# Mutating a nanobody against a Lactobacillus bis(5'-nucleosyl)-tetraphosphatase

The starting design is a nanobody (VHH) that sits against the C-terminal end of a Lactobacillus bis(5'-nucleosyl)-tetraphosphatase and a neighbouring loop. All structures and binding effects described here are computed by a predictive model, not measured.

Target sequence: MEYSAGAIIFRTIETERKFLIVQSLWHRTWGFPKGHLENHETTLQAAHREVFEETGLRPNFLSQFKTSLTYPVASGQDKLVTLFLAQFDEQQVPIWQPEEIVDGKWVDLKTAKDLLSRPALFNCLQEANNFLDF

Starting nanobody: EVQLVESGGGLVQAGGFLRLSCELRGSDKNIYLMAWFRQAPGKEREFVAGMAFLAKYAEFVKGRFTISRDNAKSTVYLQMSSLKPEDTAIYFCARRTPRKSGTSTSSIDYWGRGTQVTVSS

Backbone model:
């Protein structure tokens, strides 16, 4: 089992909520900022580190929410991705880590559903949105 | 196991106020996704207010009620003001499953026993 952690990052500007999705360099697929756990990190520690490394952002993590997805990787092992929810209501422009990320977008749920590479990623986003609103 | 314990109900005259409390007891102290529902005699249980990350209110509340939470006390409150006779009901504390959305009773994992609110004219 491989382990990765990251975050679903949202912002709300004038009542409009948007989520950050990023396009990975290697696979050119859309997902959330994430990476492998390192050096005895917790999943939360890894999520903080990977979000900053890949986006330059330091959002406020909402500790009461996390979700996950599992999928097989080329080695035949499964990969467990843990995603936290983090708020970033500022308009600071992200600075992408060039070794990992080629592009990023702030999108609504409709656009995220169209762009996210896996239905399970959208299901995670839907859970996060359900946590935000009753 | 999770237990929801309501308090603060009672008899009050129209125009009055009450504060309902709901303490979450048990091993899971997560008080996010908490809500208040009510059931008047002969009616179905209906959503009043909910508090996920943001608060949400039923249309009939019209600014008269406020939901809040105190994480340190594992408690959710419903501050009720400008009470009307039609607010008379049993008020239930509830916790919604994170796997569902909306204000339907089918979205609720746990219910309290309820507390009676009676508003006299």

Numbering is sequential along each chain, and mutated positions always belong to the nanobody. Its A35, F47, A52, K56 and R96 gather around the target's last residue, F134. Nanobody Y32 and F53 lie against target F131, while R99 forms a salt bridge with target E127. Each candidate is compared with the parent sequence, the best design up to that point.

## 1. Positions 32, 50, 53 and 56

The first candidate changes Y to Q at position 32, G to I at 50, F to T at 53 and K to L at 56. Y32 contacts target Q64 and F131, and F53 covers target L62, F131 and L132. K56 rests on target F134, which G50 only grazes.

The modelled interaction gets much weaker, and no reliable pose emerges. Replacing two aromatic rings with polar groups plausibly strips cover from a hydrophobic patch.

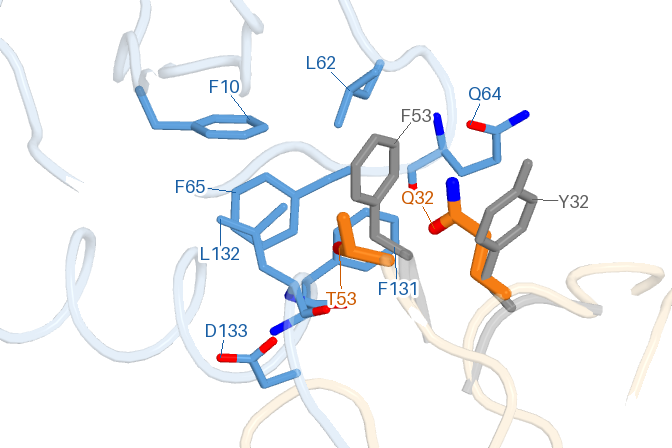
F to T at 53 and Y to Q at 32, overlaid on the parent's pose near target L62, Q64 and F131, with old side chains gray, new ones orange and target residues blue. Each close-up shows one of several predicted models, with close polar atoms joined by dashes; the discussion ignores those that don't recur across predictions.

## 2. Positions 32, 51, 99 and 101

Y to Q at position 32 now comes with M to E at 51, R to K at 99 and S to D at 101. Y32 meets target F131 and R99 pairs with target E127, while M51 and S101 brush target F134 and N130, respectively.

This candidate is predicted to bind far worse and cannot be placed confidently. Glutamine at 32 is again suspect, as are two new acids facing an acidic region.

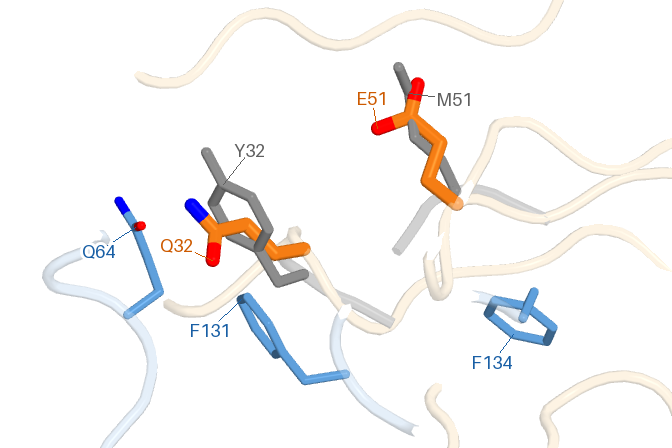
Y to Q at 32 and M to E at 51, overlaid on the parent's pose near target Q64, F131 and F134.

## 3. Positions 53 and 54

In CDR2, the mutations are F to S at position 53 and L to E at 54. The old residues make backbone hydrogen bonds with target F131 and L132, respectively, and F53 adds hydrophobic packing.

The pair is expected to hurt severely, leaving the pose uncertain. Serine probably offers too little nonpolar surface, and glutamate may be repelled by target D133.

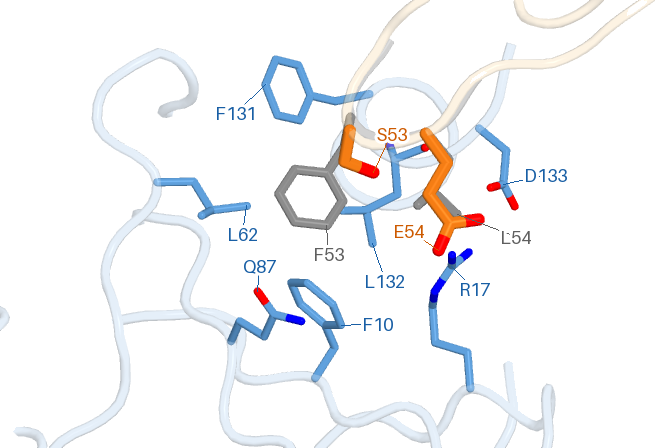
F to S at 53 and L to E at 54, overlaid on the parent's pose near target L62, L132 and D133.

## 4. Positions 30 and 32

CDR1 receives N to R at position 30 and Y to F at 32. N30 has no lasting contact, whereas Y32 touches target Q64 and F131.

The modelled interaction gets stronger, and this becomes the parent sequence. F32 keeps only the F131 contact, and R30 finds no steady partner. Nanobody P98 now meets target F65 and E127, and K56 hydrogen-bonds to the backbone of target F134. Removing the hydroxyl may let the nanobody settle closer, although neither mutation is tested alone.

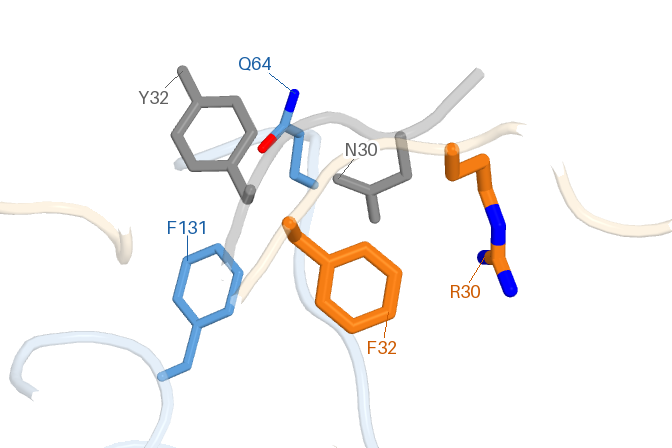
Y to F at 32 and N to R at 30, with target Q64 and F131.

## 5. Positions 32 and 103

This candidate combines F to Y at position 32 with T to V at 103. F32 lies against target F131, and T103 against target F134.

Predicted binding is much worse, with no dependable pose. The starting design docks with tyrosine at 32, so the contacts leave this collapse unexplained.

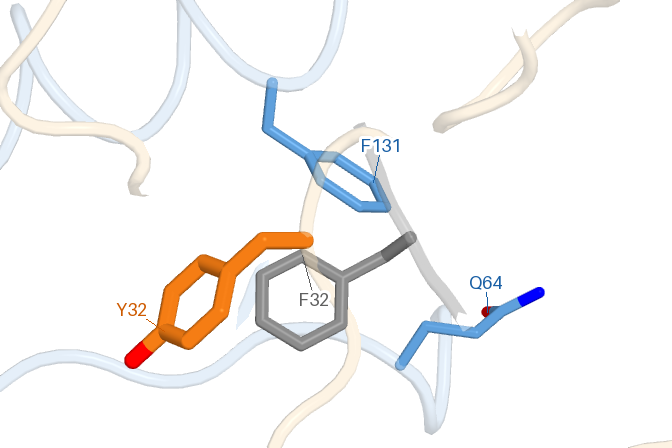
F to Y at 32, beside target Q64 and F131.

## 6. Positions 29, 31, 33 and 99

The mutations are K to D at position 29, I to T at 31, L to V at 33 and R to S at 99. K29 and I31 lack steady contacts, L33 touches target F131 and F134, and R99 pairs with target E127.

The candidate is predicted to bind far better, and all four mutations enter the parent sequence. D29 forms a salt bridge with target K66. T31 hydrogen-bonds to the backbone of target Q64 and K66 and packs against F65 and F131, while V33 keeps both of leucine's partners. S99 makes little contact, but R30 takes over the E127 salt bridge and reaches target T67. A firmer CDR1 anchor probably outweighs the losses, which include the backbone bond from nanobody L54.

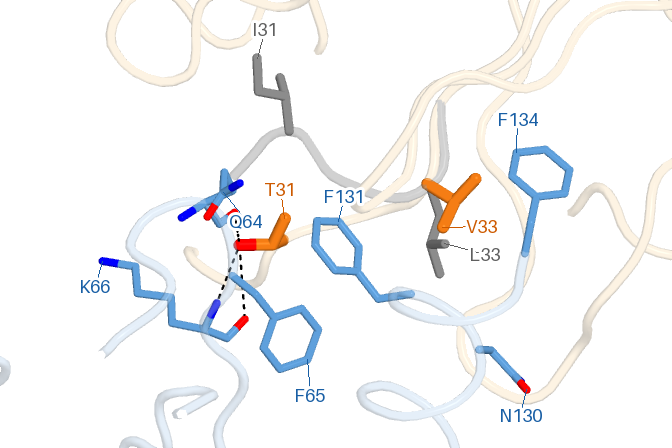
I to T at 31 and L to V at 33, with the old binder overlaid on the new pose near target Q64, K66, F131 and F134.

## 7. Positions 53 and 100

Next come F to W at position 53 and K to F at 100. F53 covers target L62, Q64, F131 and L132, and K100's backbone hydrogen-bonds to target N130.

The modelled interaction weakens. W53 reaches target F10 and Q87 but leaves Q64, and F100 loses the N130 bond. Nanobody D29 and R30 also lose packing, suggesting that the added bulk shifts CDR1.

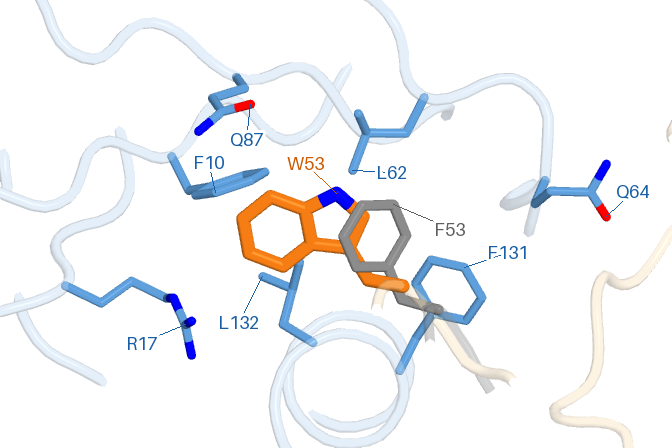
F to W at 53, among target F10, L62, Q87, F131 and L132.

## 8. Positions 29, 32, 33 and 99

Here the mutations are D to K at position 29, F to Y at 32, V to N at 33 and S to R at 99. D29 pairs with target K66 and V33 contacts target F131 and F134, while F32 and S99 touch little or nothing.

Together they are expected to hurt badly, and no convincing pose remains. Lysine would face a like charge, and asparagine seems ill suited to two phenyl rings.

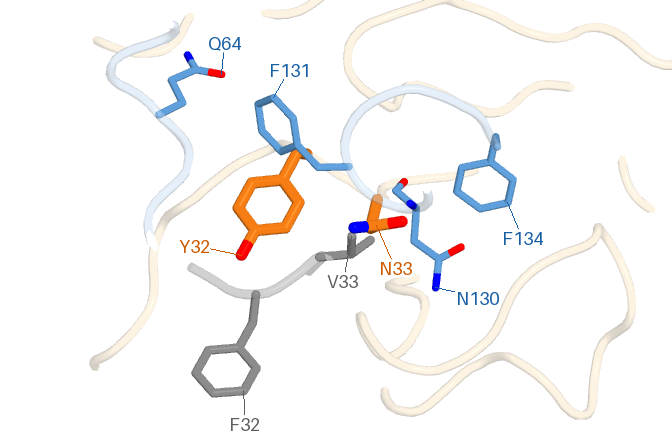
V to N at 33 and F to Y at 32, near target F131 and F134.

## 9. Positions 50 and 99

G to P at position 50 accompanies S to Q at 99. G50 skims target F134, and S99 skims target Q126 and N130.

The model predicts far worse binding and no settled pose. Such light contacts explain little, though proline could distort the start of CDR2.

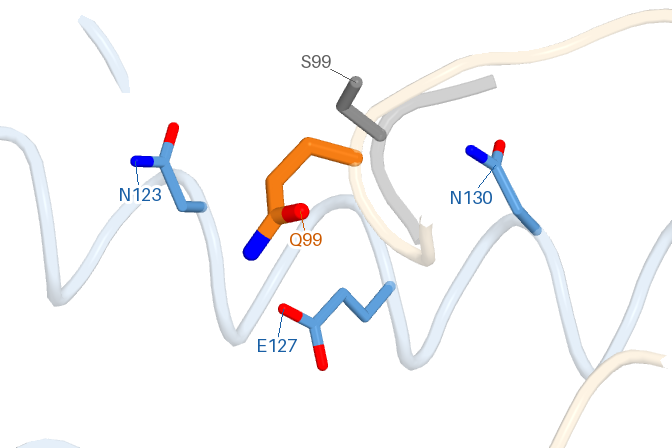
S to Q at 99, overlaid on the parent's pose near target N123, E127 and N130.

## 10. Positions 30 and 102

This candidate carries R to A at position 30 and G to N at 102. R30 contacts target T67 and pairs with E127, while G102 hardly reaches target F134.

The modelled interaction is much weaker and its geometry uncertain. Alanine cannot form the salt bridge, and CDR3 may need glycine's flexibility.

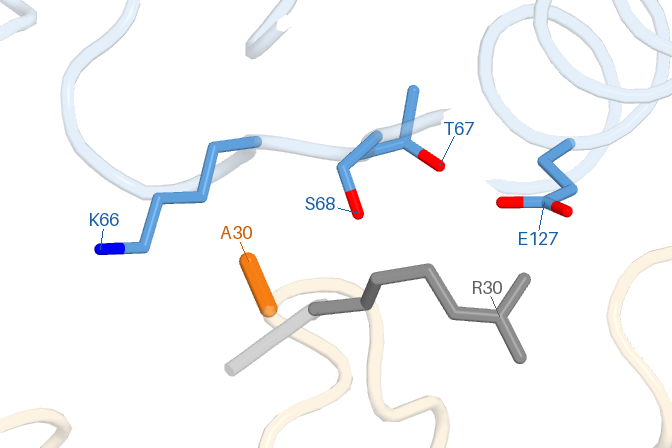
R to A at 30, overlaid on the parent's pose near target T67 and E127.

## 11. Positions 29, 30, 53 and 100

The mutations are D to S at position 29, R to N at 30, F to L at 53 and K to G at 100. D29 and R30 bridge to target K66 and E127, F53 covers the patch around target L62, and K100 bonds to target N130.

The candidate is predicted to bind worse. S29 has no stable partner, N30 hydrogen-bonds to target T67, and G100 loses the N130 bond. L53 keeps target L62, F131 and L132. The two missing salt bridges are a likely cause.

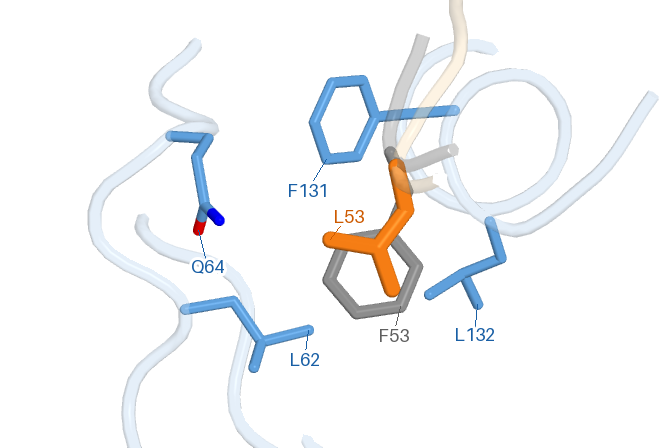
F to L at 53, among target L62, Q64, F131 and L132.

## 12. Positions 30 and 98

R to N at position 30 is now paired with P to H at 98. Both old residues contact target E127.

Predicted binding falls steeply, and the pose becomes unreliable. Since candidate 11 still docks with N30, losing the rigid proline probably contributes.

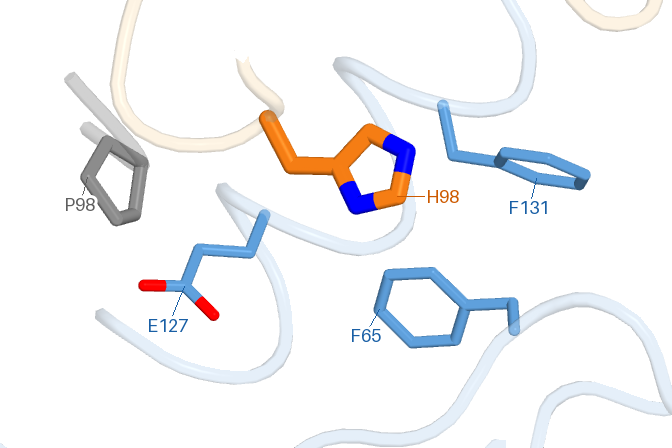
P to H at 98, near target F65, E127 and F131.

## 13. Positions 98 and 101

CDR3 receives P to R at position 98 and S to T at 101. P98 rests on target E127, and S101 on target N130.

These mutations are expected to hurt greatly. R98 bridges to E127 and bonds to the backbone of target K66, and T101 stays on N130. However, nanobody D29 loses its K66 salt bridge and R30 leaves target T67, so the long arginine may be crowding CDR1.

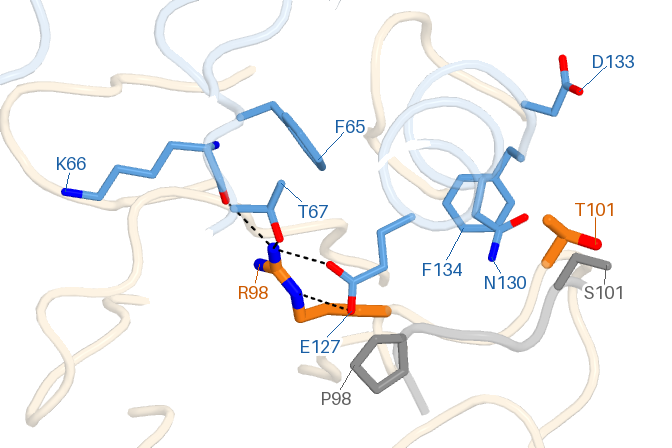
P to R at 98 and S to T at 101, near target K66, E127 and N130.

## 14. Positions 30, 56, 100 and 101

This candidate changes R to I at position 30, K to V at 56, K to N at 100 and S to Y at 101. R30 pairs with target E127, K56 lies on target F134, and K100 and S101 meet target N130.

The modelled interaction weakens sharply, without a credible pose. Removing three positive charges plausibly reduces attraction to this acidic region.

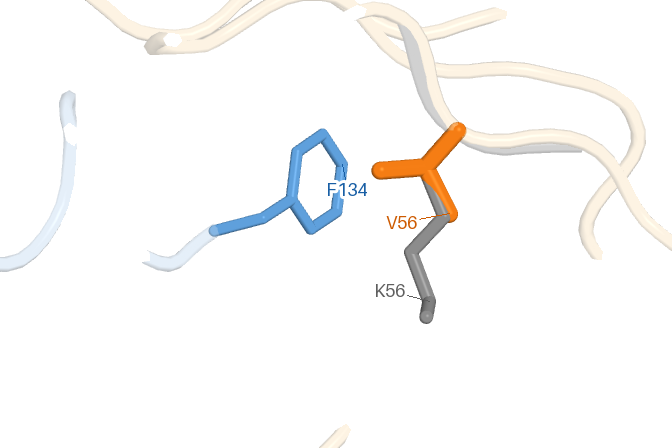
K to V at 56, overlaid on the parent's pose beside target F134.

## 15. Positions 52 and 102

A to L at position 52 comes with G to N at 102. A52 sits against target F131 and F134, and G102 grazes F134.

The candidate is predicted to bind much worse and has no clear placement. Leucine may not fit, though N102, shared with candidate 10, could also be responsible.

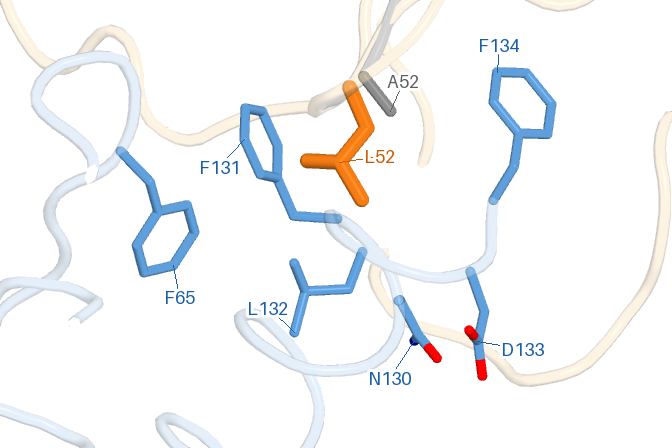
A to L at 52, overlaid on the parent's pose near target F131 and F134.

## 16. Positions 53 and 101

F to L at position 53 is combined with S to T at 101. F53 touches target L62, Q64, F131 and L132, and S101 touches target N130.

The modelled interaction strengthens, giving a new parent sequence. L53 gives up Q64 but keeps the hydrophobic contacts and the backbone bond to F131. T101 stays on N130, which gains a hydrogen bond from nanobody P98's backbone. The fit may be snugger, and the result suggests that the accompanying mutations caused the losses in candidates 11 and 13.

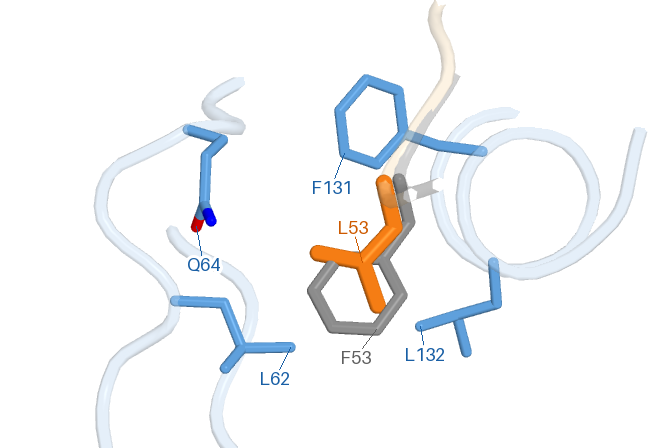
F to L at 53, beside target L62, Q64, F131 and L132.

## 17. Positions 31, 56, 96 and 99

The mutations are T to L at position 31, K to E at 56, R to F at 96 and S to A at 99. T31 bonds to the backbone of target Q64 and K66, K56 rests on target F134, and R96 and S99 bond to target N130.

The set is expected to hurt heavily, and no trustworthy pose is found. Leucine and phenylalanine cannot donate side-chain hydrogen bonds, and glutamate may be repelled by the target's acidic C-terminus.

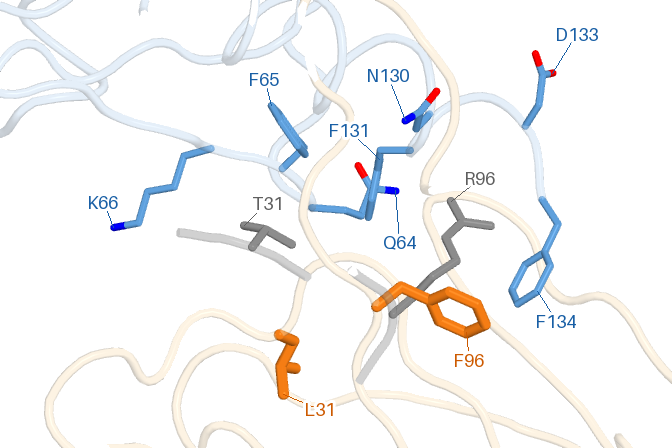
T to L at 31 and R to F at 96, overlaid on the parent's pose near target Q64, K66 and N130.

## The resulting design

Candidate 16 is the best overall, carrying the mutations of candidates 4, 6 and 16. It has a confidently modelled interface and is predicted to bind far better than the starting design.

Final nanobody: EVQLVESGGGLVQAGGFLRLSCELRGSDDRTFVMAWFRQAPGKEREFVAGMALLAKYAEFVKGRFTISRDNAKSTVYLQMSSLKPEDTAIYFCARRTPSKTGTSTSSIDYWGRGTQVTVSS

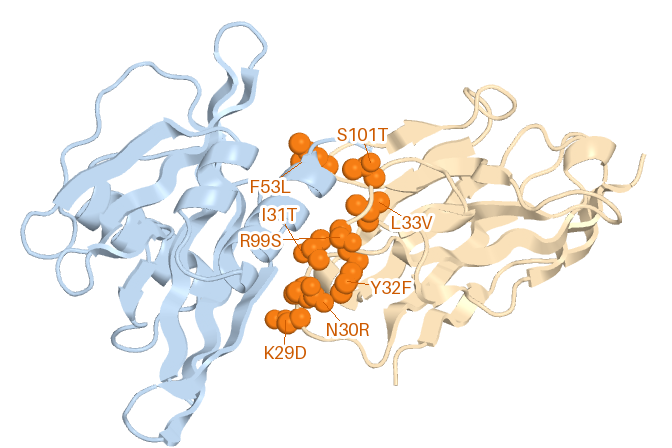
The final complex, with the target pale blue, the nanobody pale orange and side chains that differ from the start as orange spheres.

## What the predictions favor

Because mutations always come in groups, preferences at single positions are inferences. In CDR1, the predictions favor an acid at 29 for target K66, arginine at 30 for target E127, and threonine at 31 for the backbone of target Q64 and K66. They also lean toward phenylalanine at 32, though it ends without a steady contact.

The target's L62, F131, L132 and F134 suit compact nonpolar side chains, supplied by nanobody V33, A52 and L53, with F47, K56 and T103 also covering F134. Target N130 is held by nanobody R96, T101 and the backbone of residues 98 to 100, where proline at 98 appears worth keeping.

The predictions argue against small polar residues or tryptophan at 53, added bulk at 52 or 102, and replacing the glycine at 50. They also disfavor new acids facing the target's C-terminus, and extra contacts gained at the cost of CDR1's salt bridges.